The starting design is a nanobody modelled against an Alba-like domain-containing DNA/RNA-binding protein from Streptophytina.

Target sequence: MEGITEGVNNLNIMDSSPSNNNNKKNRIQVSNTKKPLFFYVNLAKRYMQQYNEVELSALGMAIATVVTIAEILKNNGLAVEKKIMTSTIDMREESGGRPVQKAKIEILLAKSEKFDELMAAAAAEDALENEEQS

Starting nanobody: QVQLQESGGGLVQAGGSLRLSCVASGRTFSNYISVWFRQAPGKERKFVAAILNGVTEYAESVKGRFTISRDNAKNTVHLQMNSLKPEDTAVYYCHSEYLFSDRDYWGKGTQVTVSS

Predicted structure:
């Protein structure tokens, strides 16, 4: 069945307890349709910077994209894997055809030990370049 | 100061091929996402292809026809464009995004015109 349903159906904002809401701010549902791979890499970096962790999820063919995002972040020293979950779900194609079973992955990434150092060093370089350009 | 310079654009008949190059001066590309964008007249700039650490990504409209590659020794990114169509006509821009900050750089663009 549908792996992510909460966009339109968000409960009222009155309940601000994030632990009980499905629409977590540090979660990214990766799709293989509309956004480039590197859009998600940058978004994941932003979420790790803001929330220390980012949860990536994907269904079917988008699983390869999620794995690639995670590997890019780990190989460049920005993230470590905290948890990987796999499952299958049943879902119906948009055309109303037979239900199909799709694989699902969820990956929790956290800042690496070097994350803050790398980002601070880059920010310092950016400040120096801006001063030289002015 | 990093500067990006594209080359290889021009006029080509439909079905033909062109190879674009983007050379960076001043710095290596080791921690930069290299991206090609294109902009047709009166339209928004659109993503074409990207590469980082050997991982590539393509817009659906160019998959199977275009190939992005990177030569780190020459500090150069290439876009091999095959089976060109009139709808590929645009100014092609090289773009580099740093992984560890908001630092980015744009080239001046190179014109590609595909005639029918």
């Amino acid at each position: 069945m549908e792996g992510i349903t909460e966009g339109v159906n968000n409960l009222n904002i009155m309940d601000s307890s994030p632990s009980n809401n499905n629409n977590k701010k540090n979660r990214i549902q990766v799709s293989n349709t509309k956004k480039p791979l590197f859009f998600y890499v940058n978004l994941a970096k932003r979420y790790m910077q803001q929330y220390n962790e980012v949860e990536l999820s994907a269904l079917g063919m988008a699983i390869a994209t999620v794995v690639t995002i995670a590997e890019i972040l780990k190989n460049n020293g920005l993230a470590v894997e905290k948890k990987i979950m796999t499952s299958t779900i049943d879902m119906r194609e948009e055309s109303g055809g037979r239900p199909v079973q799709k694989a699902k992955i969820e990956i929790l990434l956290a800042k690496s030990e070097k994350f803050d150092e790398l980002m601070a060093a880059a920010a310092a370089e950016d400040a120096l370049e801006n001063e030289e350009q002015s | 100061q990093v500067q990006l310079q594209e080359s290889g654009g021009g006029l080509v008949q439909a079905g033909g091929s062109l190879r674009l190059s983007c050379v960076a001066s001043g710095r290596t590309f080791s921690n930069y996402i290299s991206v090609w964008f294109r902009q047709a007249p009166g339209k928004e700039r659109k993503f074409v292809a990207a590469i980082l650490n050997g991982v590539t990504e393509y817009a659906e409209s160019v998959k199977g026809r275009f190939t992005i590659s990177r030569d780190n020794a020459k500090n150069t990114v290439h876009l091999q464009m095959n089976s060109l169509k009139p709808e590929d006509t645009a100014v092609y821009y090289c773009h580099s995004e740093y992984l560890f900050s908001d630092r980015d750089y744009w080239g001046k663009g190179t014109q590609v015109t595909v005639s029918s």

None of these binders has been made or tested; all structures and binding effects are predictions.

The binder's Ile33, Ala50 and Leu52 gather around target Phe38, while its Glu57 hydrogen-bonds to the backbone of target Leu37. In CDR3, Leu99 and Phe100 rest against target Asn76, Leu78 and Leu118, and binder Arg103 and Tyr105 meet an acidic target helix bearing Glu125, Asp126 and Glu129. This design is the first lead, and every substitution is in the binder.

## Mutant 1

With Leu52Ser and Arg103Lys in place, predicted binding falls sharply. Serine offers less surface to target Phe38, and lysine keeps the charge but not the geometry of the arginine paired with target Glu125 and Asp126. No reliable pose emerges, and the effects cannot be separated.

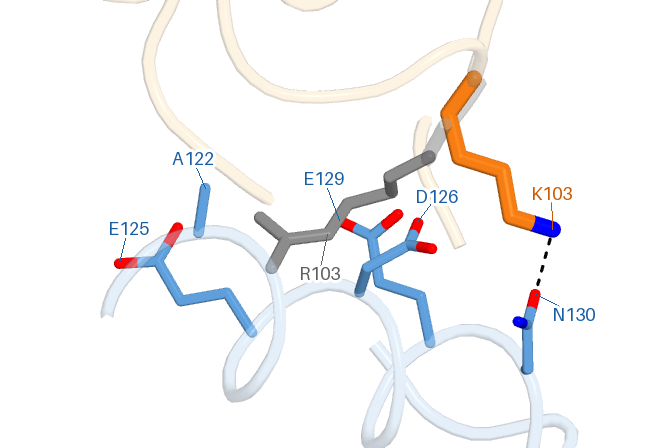
Arg103Lys near target Glu125, Asp126 and Glu129, with the old side chain gray, the new one orange and target residues blue. Only one of the repeated predictions is pictured each time, with dashes for its possible hydrogen bonds; the discussion ignores those that don't recur across predictions.

## Mutant 2

Together, Leu52Phe, Glu57Asp and Glu97Gln push predicted binding upward, making this the current lead. In a shifted pose, Phe52 reaches target Asn76 as well as Phe38, while Asp57 and Gln97 retain the hydrogen bonds to target Leu37 and Asn42, respectively. Binder Phe47 gains packing against target Pro36, but binder Asn53 loses its bond to Asn76. The larger ring may help, though no substitution is isolated.

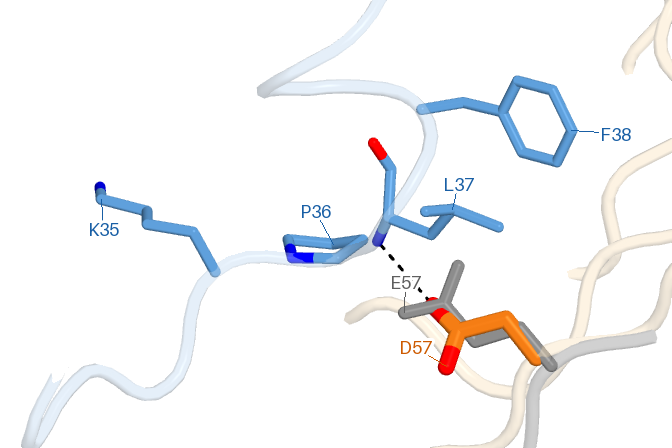
Glu57Asp beside target Pro36, Leu37 and Phe38.

## Mutant 3

Against the current lead, Arg27Thr likely ties on predicted binding and is not kept. This CDR1 position gives up its salt bridges to target Glu125 and Glu129, while binder Arg103 trades Glu129 for Glu125. The Arg27 bridges appear dispensable.

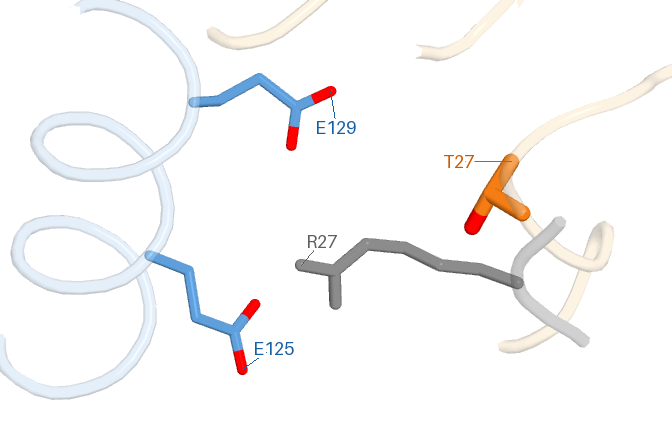
Arg27Thr with target Glu125 and Glu129.

## Mutant 4

For Tyr98Asn with Leu99Asp, modelled binding deteriorates severely, and no dependable pose is found. In the lead, Tyr98 lies against target Ala122 and Leu99 against target Asn76. Small polar replacements probably sacrifice that CDR3 packing, and aspartate may be costly to bury.

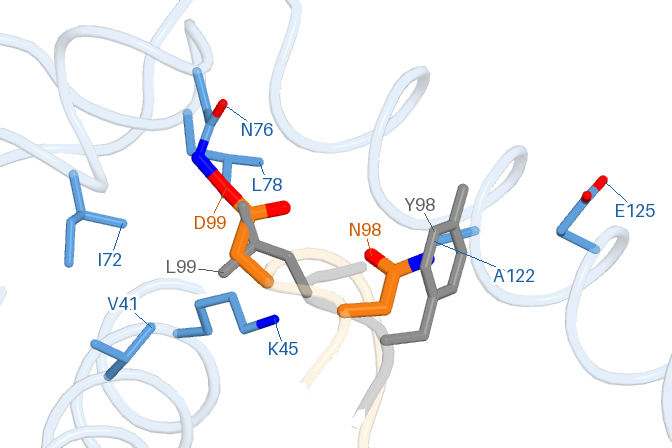
Tyr98Asn and Leu99Asp among target Lys45, Asn76, Leu78 and Ala122.

## Mutant 5

The computed effect of Tyr105Phe is neutral for binding, so the lead stands. Removing the hydroxyl ends the hydrogen bond to target Glu129 and leaves this CDR3 ring without a lasting partner, suggesting that the bond contributes little.

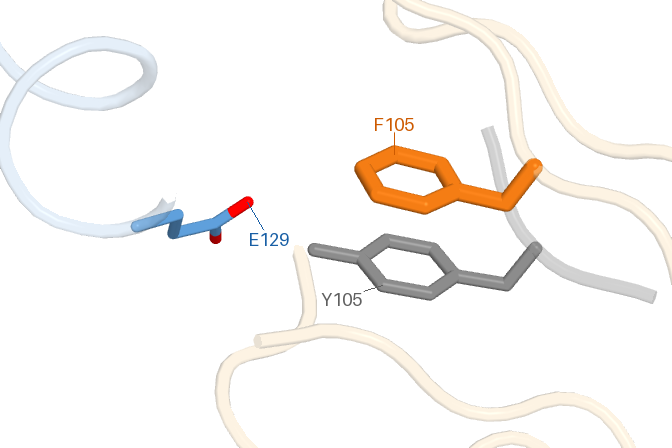
Tyr105Phe with target Glu129.

## Mutant 6

With Ala50Met, Gln97Lys and Phe100Leu in place, expected binding drops steeply. The binder cannot be placed with confidence, so the causes are conjecture: methionine may crowd target Phe38, lysine may disrupt the bond to target Asn42, and leucine may cover target Leu78 and Leu118 less fully.

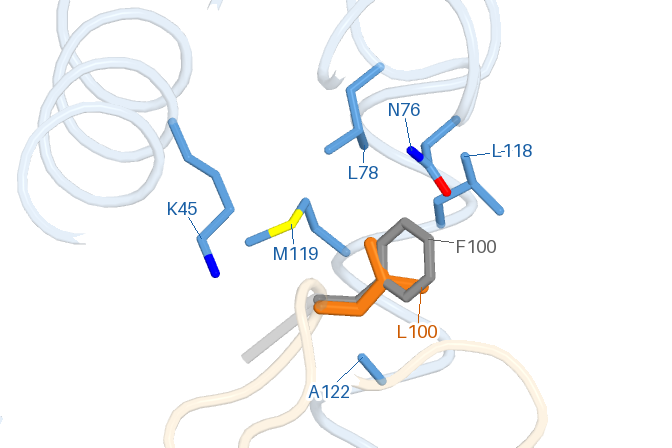
Phe100Leu near target Asn76, Leu78 and Leu118.

## Mutant 7

Asp57Tyr, Asp102Gln and Tyr105His push predicted binding far downward, leaving no trustworthy pose. The original residues bond to the target's Leu37 backbone, Arg46 and Glu129, respectively. A bulky ring replacing the short Asp57 is a plausible cause, though it is not tried alone.

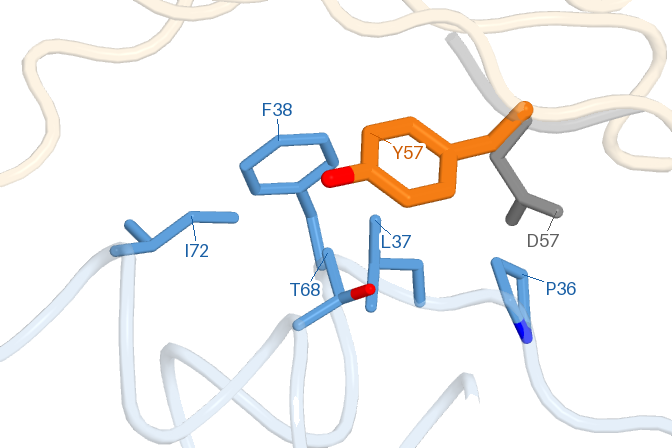
Asp57Tyr laid onto the earlier design's pose, near target Pro36, Leu37 and Phe38.

## Mutant 8

Against the current lead, the combination of Tyr98Phe, Asp102Asn and Tyr105Leu likely loses on modelled binding. Position 98 leaves target Ala122 and position 102 loses its salt bridge to target Arg46, both now only grazing target Lys45. Leu105 cannot bond to target Glu129, but Tyr105Phe tolerates that loss, so suspicion leans toward the other substitutions.

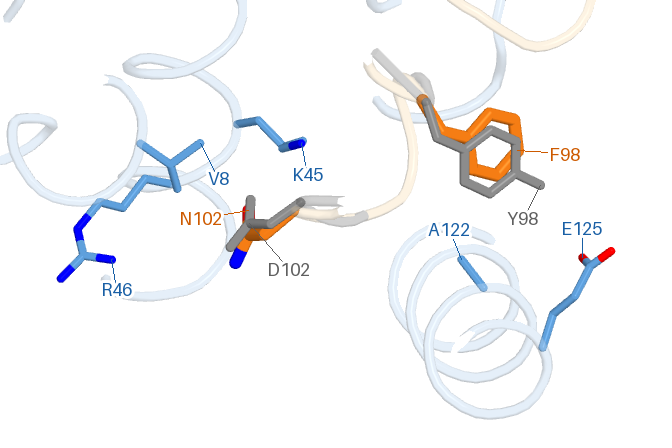
Tyr98Phe and Asp102Asn with target Lys45, Arg46 and Ala122.

## Mutant 9

With Asp57Ser alone, predicted binding deteriorates greatly. Serine still touches target Leu37 but loses the hydrogen bond to its backbone, probably for lack of the carboxylate's reach. Binder Arg103 also loses its bond to the target Asp126 backbone, but that happens harmlessly in mutant 3, which points to Asp57 as a CDR2 anchor.

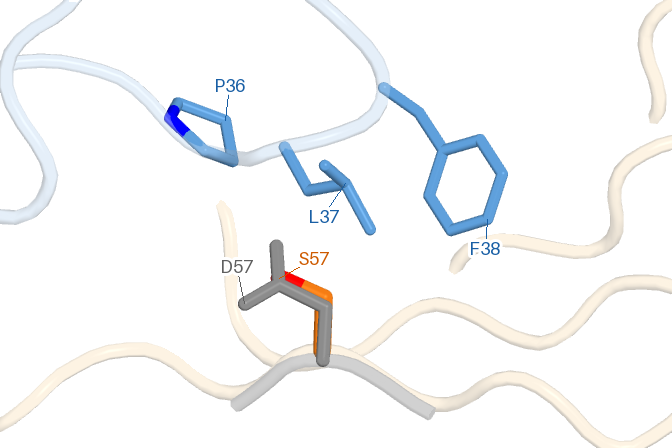
Asp57Ser beside target Pro36, Leu37 and Phe38.

## Mutant 10

The computed effect of Phe52Glu, Ser101His and Asp102Thr is strongly unfavorable for binding, with no credible pose. Glutamate puts a charge where a ring meets target Phe38, which probably suits that surface poorly. The other substitutions remove the side chains that pair with target Asp126 and Arg46.

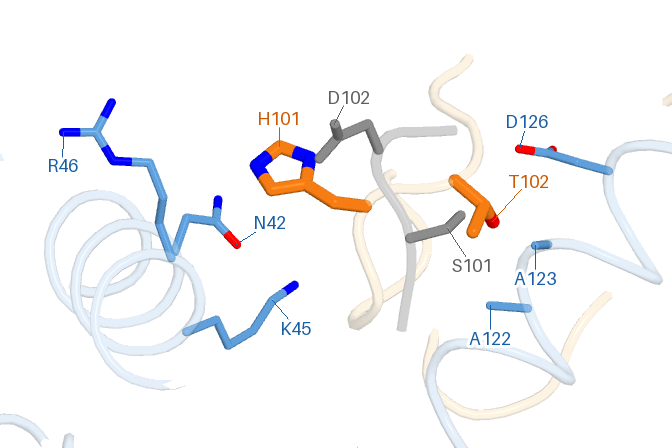
Ser101His and Asp102Thr near target Lys45, Arg46 and Asp126.

## Mutant 11

With Asn53His in place, predicted binding stays level and the lead is unchanged. Like asparagine, histidine at this CDR2 position only brushes target Asn76, so its ring seems to add nothing useful.

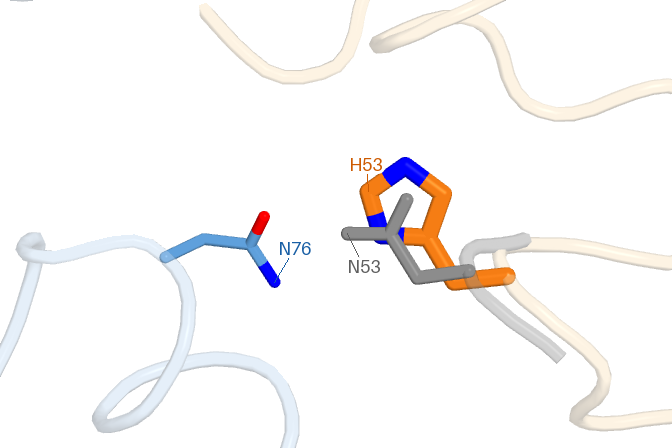
Asn53His beside target Asn76.

## Mutant 12

Arg27Ile, Asn31Arg and Phe52Asn drive expected binding sharply downward. The pose shifts, and Asn52 hydrogen-bonds to target Asn76 but abandons Phe38. Ile27 loses the salt bridges to the acidic helix, and Arg31 scarcely reaches target Leu118. Since Arg27Thr is tolerated, the missing aromatic packing is the likelier cause.

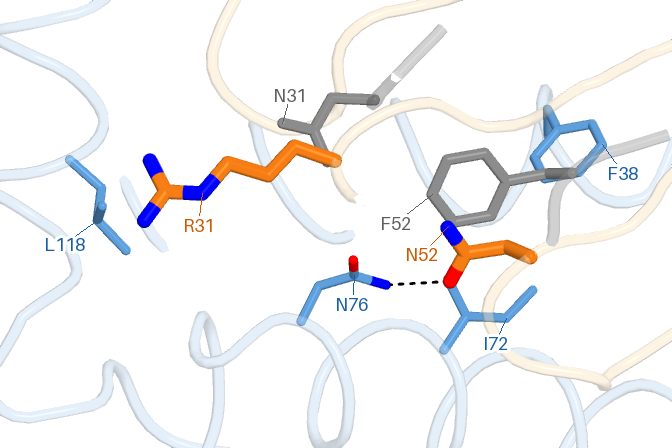
Phe52Asn and Asn31Arg with target Phe38, Ile72, Asn76 and Leu118.

## Mutant 13

Against the current lead, Asn53Gln likely wins on predicted binding and is carried forward. A glancing contact with target Asn76 becomes a hydrogen bond, presumably because the extra methylene brings the amide within reach. Binder Leu99 also meets target Leu78, but it does so in mutants that bring no gain too.

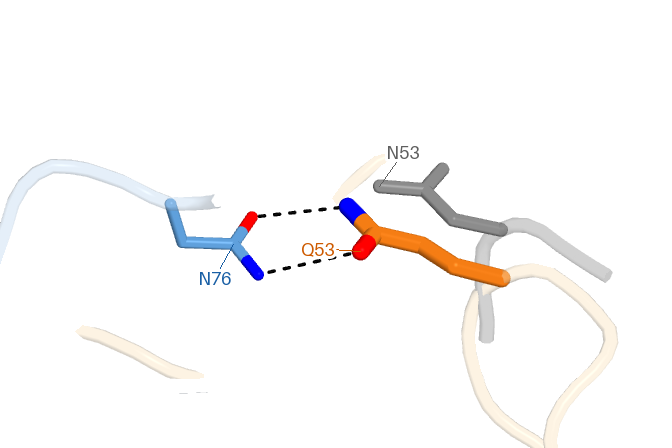
Asn53Gln beside target Asn76.

## Mutant 14

For Arg27Lys, modelled binding holds steady versus the current lead, and arginine stays. Lysine forms salt bridges with target Glu125 and Glu129, whereas arginine in this lead engages Glu125. Charge pairing here again seems to matter little.

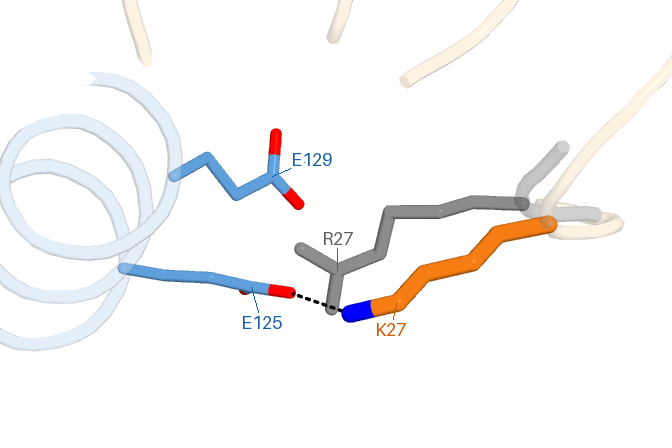
Arg27Lys with target Glu125 and Glu129.

## Mutant 15

The predicted effect of Phe52Asn, Asp57Glu and Asp104Phe is highly unfavorable for binding. In a shifted pose, Asn52 contacts target Ile72 and Asn76 but not Phe38, and Phe104 loses a faint contact with target Thr5. Glu57 misses the target Leu37 backbone bond; glutamate makes it in the starting design, so the shift may be responsible.

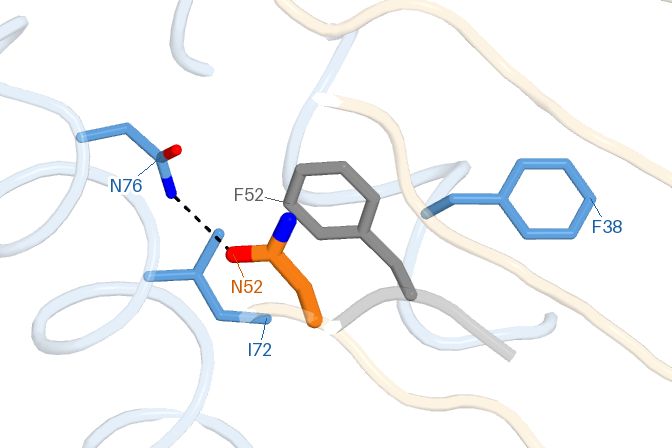
Phe52Asn with target Phe38, Ile72 and Asn76.

## Mutant 16

With Leu99Phe and Phe100Tyr in place, predicted binding rises, and both are kept. Phe99 preserves its backbone bond to target Lys45 and extends its packing from target Asn76 and Leu78 to Val41 and Ile72. Tyr100 still covers target Leu78 and Leu118 and adds a hydrogen bond to the Asn76 backbone. Either fuller hydrophobic packing or the new hydroxyl could explain the gain. Binder Arg45 and His95 also pick up target Glu6 and Val8, respectively.

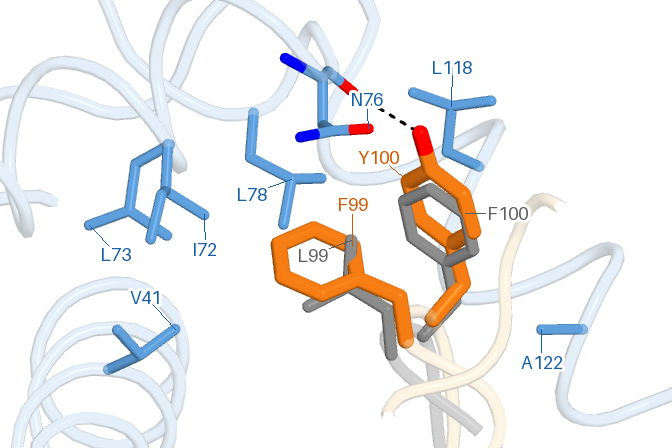
Leu99Phe and Phe100Tyr among target Val41, Ile72, Asn76, Leu78 and Leu118.

## The resulting design

Mutant 16 is the best design overall, with far better predicted binding than the start and a confidently modelled interface. It carries Leu52Phe, Asn53Gln, Glu57Asp, Glu97Gln, Leu99Phe and Phe100Tyr.

Final nanobody: QVQLQESGGGLVQAGGSLRLSCVASGRTFSNYISVWFRQAPGKERKFVAAIFQGVTDYAESVKGRFTISRDNAKNTVHLQMNSLKPEDTAVYYCHSQYFYSDRDYWGKGTQVTVSS

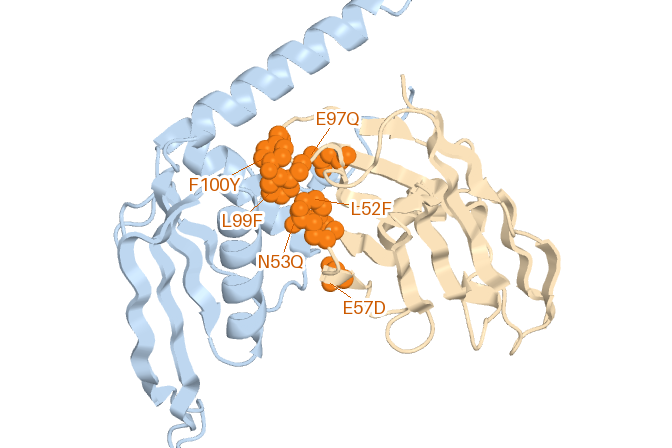
The final complex, with the target pale blue, the binder pale orange and side chains that differ from the start as orange spheres.

## What this target wants

The predictions favor aromatic packing supported by well-placed hydrogen bonds. In CDR2, that means phenylalanine at 52 across target Phe38 and Ile72, glutamine at 53 reaching target Asn76, and aspartate at 57 holding the target Leu37 backbone. Single substitutions support the choices at 53 and 57; the others rest on combinations.

In CDR3, the models favor glutamine at 97 by target Asn42, tyrosine at 98 against target Ala122, and aromatic rings at 99 and 100 over target Val41, Ile72, Leu78 and Leu118. Binder Ser101 and Arg103 engage the acidic helix, though neither is varied alone, while positions 27 and 105 can lose their contacts there at little predicted cost.

The predictions argue against small polar or charged residues at binder positions 52, 98 and 99, and against giving up the carboxylate at 57.